# Fitting a nanobody to an acidic helix and its neighboring strand

A surface rich in carboxylates is comfortable in water, and a binder that covers it must make up for the water it displaces. This site on poly(3-hydroxybutyrate) depolymerase from Thiocapsa poses that problem: acidic and nonpolar side chains share a helical face beside a strand. The binder is a 123-residue nanobody. All structures and binding effects described here are computed rather than measured.

Target sequence: MADIFIERIHRLGLDRALDQVDALAELLVSELDAECTWNGNRLDFARSGASGCVEVTDSLLTLEVHLGFLFKPFRERIEQSIMEQLETLIPPSPC

Starting nanobody: DVQLVESGGGLVQPGGSLRLSCAASGFTSSLNIMGWFRQAPGKEREFIGGIKISTGIKYYAVSVKGRFTISRDNSKNTLYLQMNSLRPEDTAVYYCAASRGDGHPEYAPYDYWGQGTLVTVSS

Structure prediction before any mutation:
Amino acid sequence: MADIFIERIHRLGLDRALDQVDALAELLVSELDAECTWNGNRLDFARSGASGCVEVTDSLLTLEVHLGFLFKPFRERIEQSIMEQLETLIPPSPC
Amino acid sequence: DVQLVESGGGLVQPGGSLRLSCAASGFTSSLNIMGWFRQAPGKEREFIGGIKISTGIKYYAVSVKGRFTISRDNSKNTLYLQMNSLRPEDTAVYYCAASRGDGHPEYAPYDYWGQGTLVTVSS
Repeated sequence: MADIFIERIHRLGLDRALDQVDALAELLVSELDAECTWNGNRLDFARSGASGCVEVTDSLLTLEVHLGFLFKPFRERIEQSIMEQLETLIPPSPC
Repeated sequence: DVQLVESGGGLVQPGGSLRLSCAASGFTSSLNIMGWFRQAPGKEREFIGGIKISTGIKYYAVSVKGRFTISRDNSKNTLYLQMNSLRPEDTAVYYCAASRGDGHPEYAPYDYWGQGTLVTVSS
């Protein structure tokens, strides 16, 4: 169903994780012309050619992306870029 | 130096709809956050939803998910709250608030508040 699906464990707690995903939302708006809306702990985003959501709990982040026809060939590059941003904003919990 | 005036409150039956307006006047050009709050008798003020003007990002409390929608008329500095599928639990005084600061609308310190408009949901 989703072209990209990422699950990430984090140790930020809910409030800090929400702050970091809100920072991501601002980048999506300013850099990618996305529209973003928060419903509780769920961020929905959409732009031409891509849409998706981020859901946040006290220990887990779930991201889904749906790519339009023209962006599907670039799925792996897009996914890699997303992972790099998540590493910066929401560091994974080390094991 | 900013005045907020809410309107559109009233009596409505359960399942009904109302649209609230918040007109901002005065020195409004640097307002960045506007929000809706409500307070029922004997309860703490509750965040309903808001908008960060600089980004256009909208924020909704889980309690109103899917039922309330925020919009803004940039040319009139008016914030709207469309309330659908109203329930008796939505009965409260609804307040508009605004801030020049940055941050999440739910937790931001608001400098400007309206007088409130009463919404009563009763059969």

The target's helical face presents D15, L18, D19, D22, A25, E26 and V29. Its strand runs from C36 through T37 and W38 to N39, followed by G40 in a loop. Each mutant is made from, and compared with, the best design so far, called the baseline. All edits are in the binder.

## 1. G56A and I57L

Together, G56A and I57L likely disfavor complex formation. In CDR2, I57 rests against target A25, E26, V29 and C36, whereas leucine keeps only A25. Position 56 loses a faint touch on target C36, and binder K52 loses its salt bridge to target E26. New CDR3 contacts do not compensate. Isoleucine's shape may fit better, though either edit could be responsible.

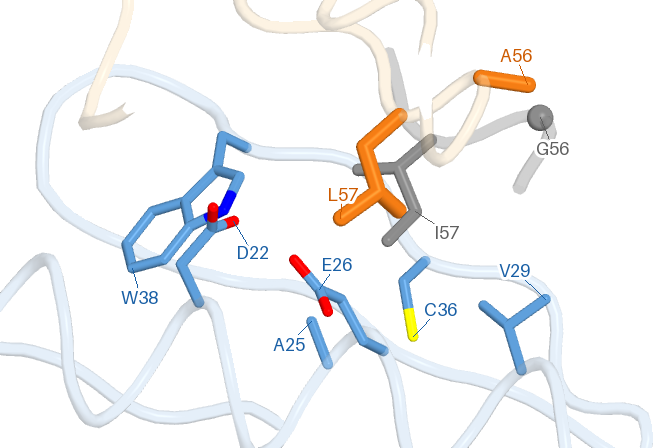
G56A and I57L, with old side chains gray and new ones orange, near target D22, A25, E26, V29, C36 and W38 in blue. Only one of the repeated predictions is pictured each time, with dashes for its possible hydrogen bonds; a bond that most other predictions lack is treated as absent in the text.

## 2. I57L and K58H

I57L with K58H is predicted to weaken binding to the target greatly. In the baseline, I57 supplies packing while the K58 backbone hydrogen-bonds to that of target W38. The mutant cannot be placed reliably, so no new contacts explain the loss.

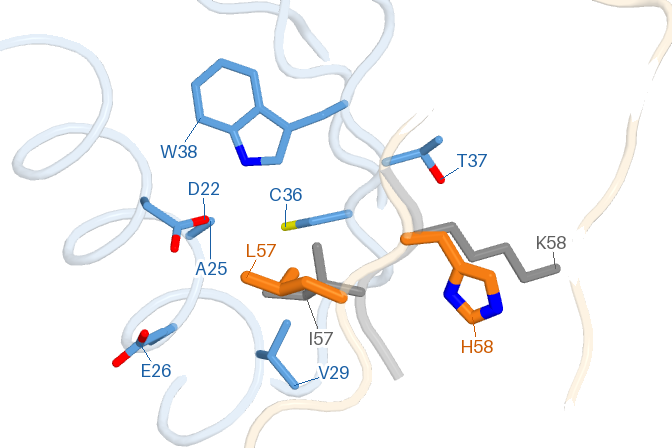
I57L and K58H near target A25, E26, V29, C36, T37 and W38.

## 3. G103R

G103R is expected to improve binding greatly, and it enters the baseline. This CDR3 glycine has no stable contact, but arginine lies against target D19 and forms a salt bridge with it. Neighboring H104 also gains packing on target L18 and W38 and a backbone hydrogen bond to D19. The benefit may reflect both charge pairing and a better seated loop.

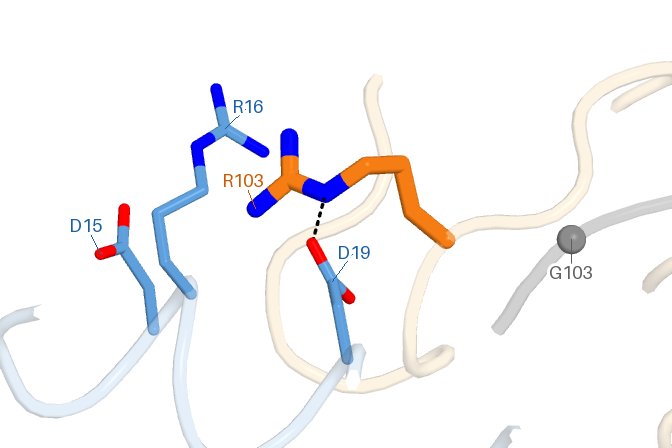
G103R near target D15, R16 and D19.

## 4. K52E

The K52E mutant's predicted affinity appears lower than the baseline's. K52, in CDR2, now forms salt bridges with target D22 and E26. Glutamate touches E26 but brings negative charge close to both acids, plausibly turning attraction into repulsion. Binder R103 also loses its packing on target D19.

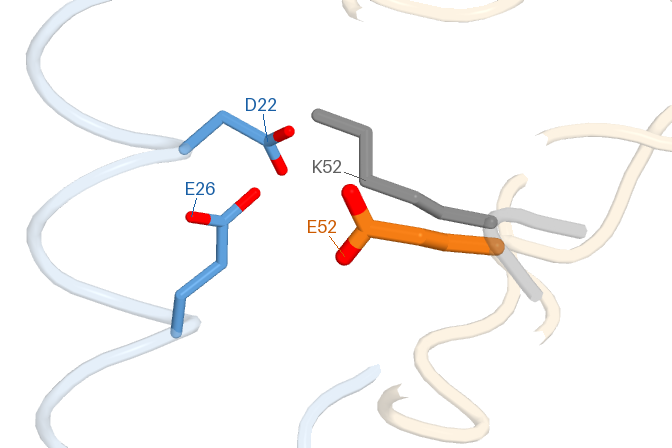
K52E near target D22 and E26.

## 5. D102W and H104M

What D102W and H104M do to modelled binding is leave it about as is. Tryptophan removes a negative charge near target E26 but only grazes that residue. Methionine keeps the contacts of H104 and adds packing on target D19 and D22, while binder Y107 loses target D15. Gains and losses may cancel, and neither edit is kept.

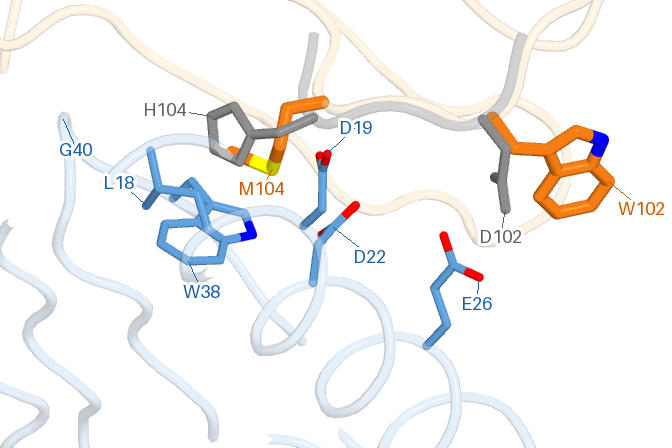
D102W and H104M near target L18, D19, D22, E26 and W38.

## 6. K58L

K58L likely leaves complex formation essentially unaffected, so the baseline stands. Both residues make the same backbone hydrogen bond with target W38. A contact made through the main chain can survive a change of side chain, which probably explains the tolerance.

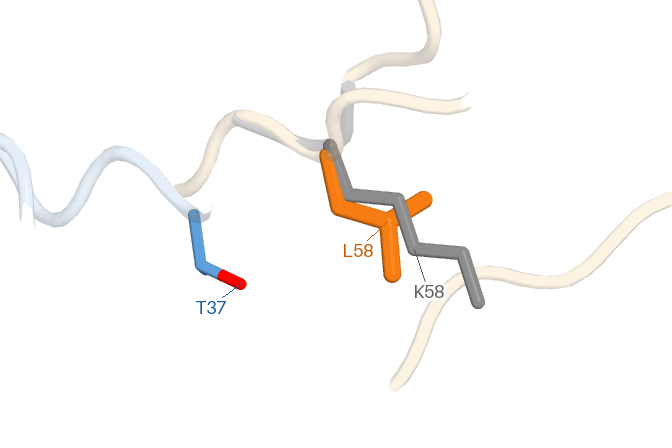
K58L beside target T37.

## 7. Y59R

Y59R is computed to weaken binding to the target severely. This CDR2 tyrosine hydrogen-bonds to target D22 and packs against D22 and W38. With arginine, no dependable bound arrangement emerges. Even beside an acid, positive charge seems a poor substitute for a ring tipped with a hydroxyl.

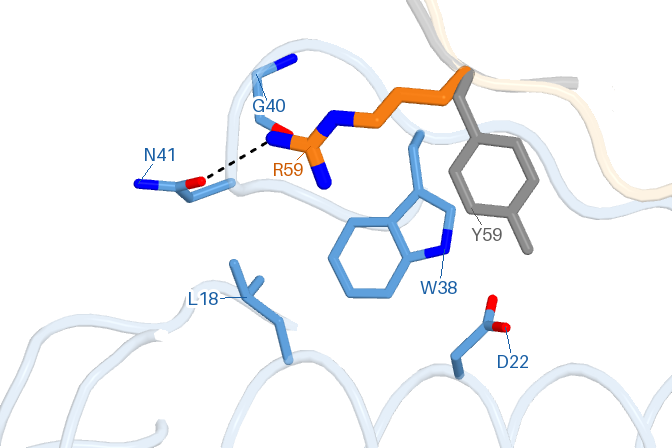
Y59R near target L18, D22, W38, G40 and N41.

## 8. T55S and Y107N

T55S with Y107N is predicted to improve binding, and both edits are carried forward. In CDR2, threonine's packing on target E26 gives way to serine's light touch on E26 and V29. In CDR3, asparagine trades tyrosine's packing on target D15 and L18 for a hydrogen bond to D15. A small amide may suit that carboxylate better, but the two edits' effects cannot be separated.

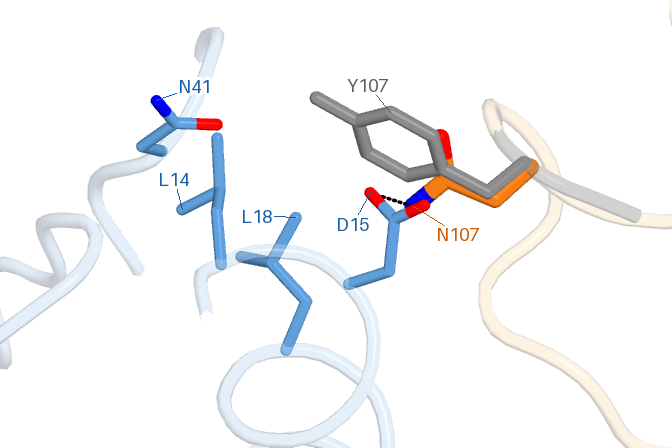
Y107N near target L14, D15, L18 and N41.

## 9. Y59M and N107Y

Y59M combined with N107Y likely disfavors complex formation. Methionine still meets target W38 but loses both the packing and the hydrogen bond at D22. Tyrosine at 107 regains packing on target D15 and L18 at the cost of its position's hydrogen bond. Either lost polar contact could matter.

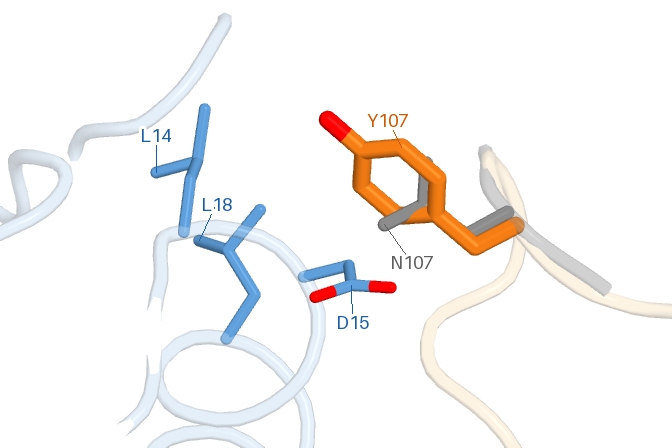
N107Y near target L14, D15 and L18.

## 10. K58L and P105A

K58L with P105A is expected to strengthen binding to the target, giving a new baseline. L58 now pairs its backbone with target C36 as well as W38, and leans on T37. In CDR3, alanine gives up proline's marginal contact with target D22. Binder S55 gains a hydrogen bond to target E26, and N107 exchanges its earlier bond for ones to the target's D15 backbone and D19.

Since K58L alone is neutral on an earlier baseline, removing proline's constraint may let the loop settle, although leucine could also contribute in this setting.

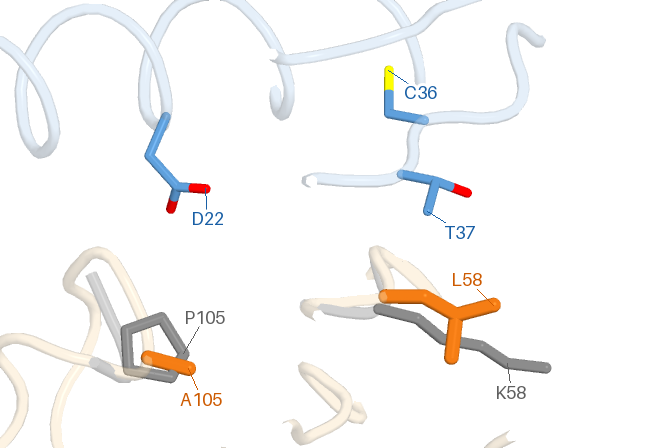
K58L and P105A near target D22, C36 and T37.

## 11. Y59D

Compared with the baseline, the Y59D mutant seems to have lower computed affinity. Aspartate retains contact with target W38 but, like methionine, no longer engages D22. Binder N107 also loses its hydrogen bond to target D19. Touching W38 alone is apparently insufficient.

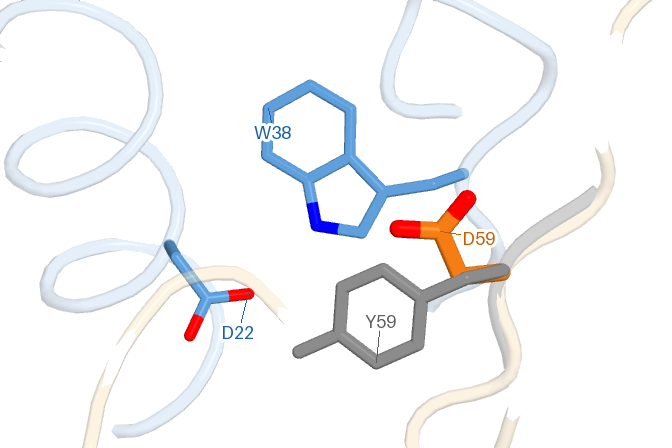
Y59D near target D22 and W38.

## 12. L58M and Y59P

What L58M and Y59P do to predicted binding is weaken it sharply. The original residues hold target C36, T37, W38 and D22, while the mutant has no trustworthy placement. Proline removes the aromatic ring and may distort the paired backbone, but a cost from methionine cannot be excluded.

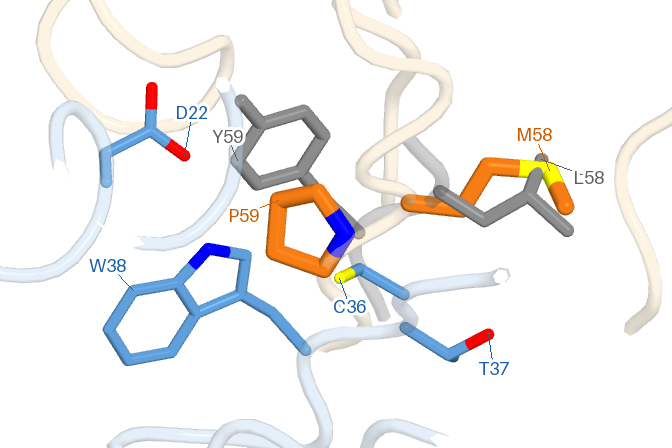
L58M and Y59P, laid onto the earlier design's pose, near target D22, C36, T37 and W38.

## 13. R103K

R103K likely makes little difference to complex formation and is not kept. Lysine still lies against target D19 but forms no salt bridge, suggesting that this baseline can do without it.

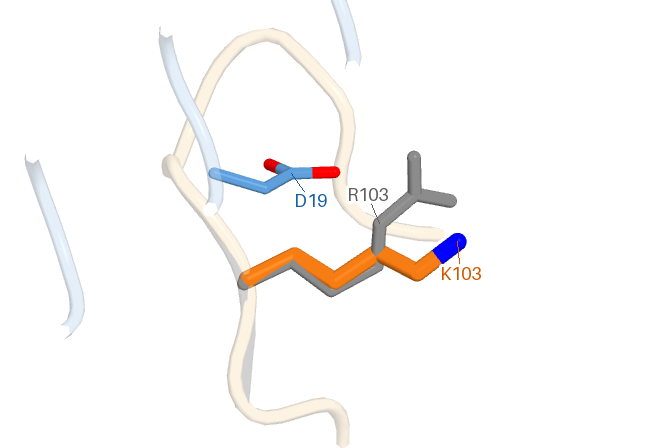
R103K beside target D19.

## 14. S54R and R103L

S54R with R103L is predicted to leave binding to the target roughly unchanged. In CDR2, S54 only brushes target E26, and arginine finds no lasting partner. Leucine at 103 loses the salt bridge but keeps packing on target D19, where binder H104 adds packing of its own. The baseline stays.

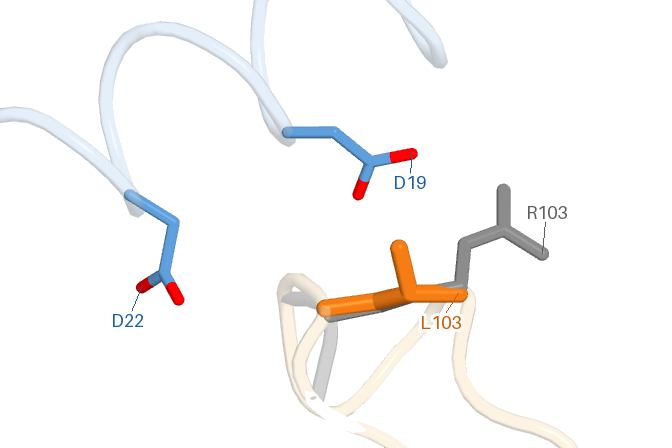
R103L near target D19 and D22.

## 15. S54K and E106Y

S54K with E106Y has no appreciable effect on modelled binding, and neither edit is retained. Lysine loses serine's faint contact with target E26, and CDR3 position 106 has no steady partner before or after. A more positive net charge seems to offer little without direct pairing.

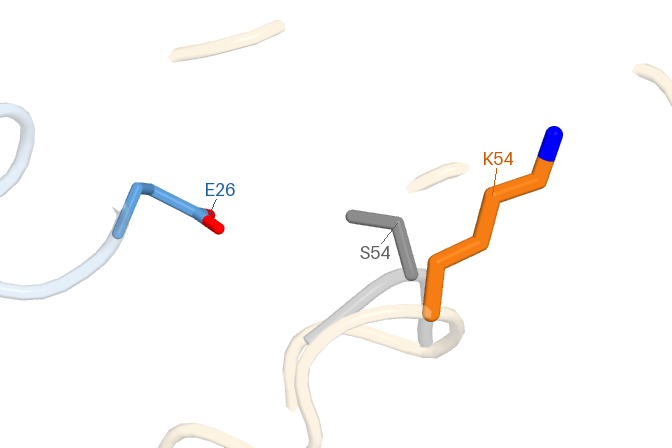
S54K near target E26.

## 16. S54R and R103G

Seemingly, the predicted affinity of the S54R and R103G mutant is about that of the baseline, which stands. R54 again has no stable contact, and glycine gives up the salt bridge and packing, only skimming target D19 and D22.

The contacts do not explain why reversing the large gain of mutant 3 costs so little. Perhaps the intervening edits now support CDR3, or S54R compensates indirectly.

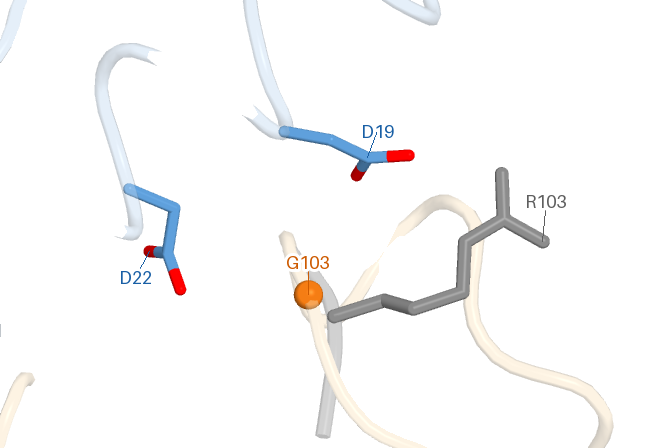
R103G near target D19 and D22.

## The overall best design

Mutant 10 ranks best, with predicted binding far better than the start's. It carries T55S, K58L, G103R, P105A and Y107N, and its interface is modelled with confidence.

Final sequence: DVQLVESGGGLVQPGGSLRLSCAASGFTSSLNIMGWFRQAPGKEREFIGGIKISSGILYYAVSVKGRFTISRDNSKNTLYLQMNSLRPEDTAVYYCAASRGDRHAENAPYDYWGQGTLVTVSS

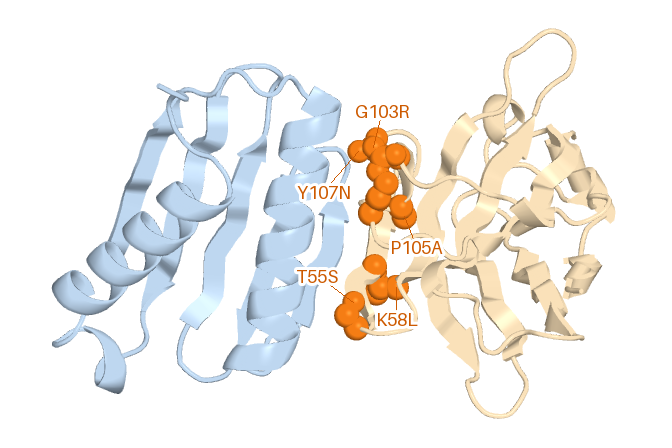
The final complex, with the target pale blue, the binder pale orange and side chains that differ from the start as orange spheres.

## What this target wants from a binder

The predictions favor backbone pairing from binder positions 58 and 60 to target C36, W38 and G40. Around that pairing, they favor tyrosine at 59 to engage target D22 and W38, lysine at 52 to bridge D22 and E26, and probably isoleucine at 57 to cover A25, V29 and C36. Position 58 accepts lysine or leucine.

In CDR3, H104 covers target L18 and W38. Arginine at 103 is strongly favored over glycine in the starting design, but the position is tolerant in the final one. Small hydrogen-bonding side chains at 55 and 107 are favored as a pair, as is alanine at 105 alongside leucine at 58.

The predictions argue against an acid at 52, replacing Y59, and the tested combinations containing I57L. They give no reason to add positive charge where it has no partner, as at 54.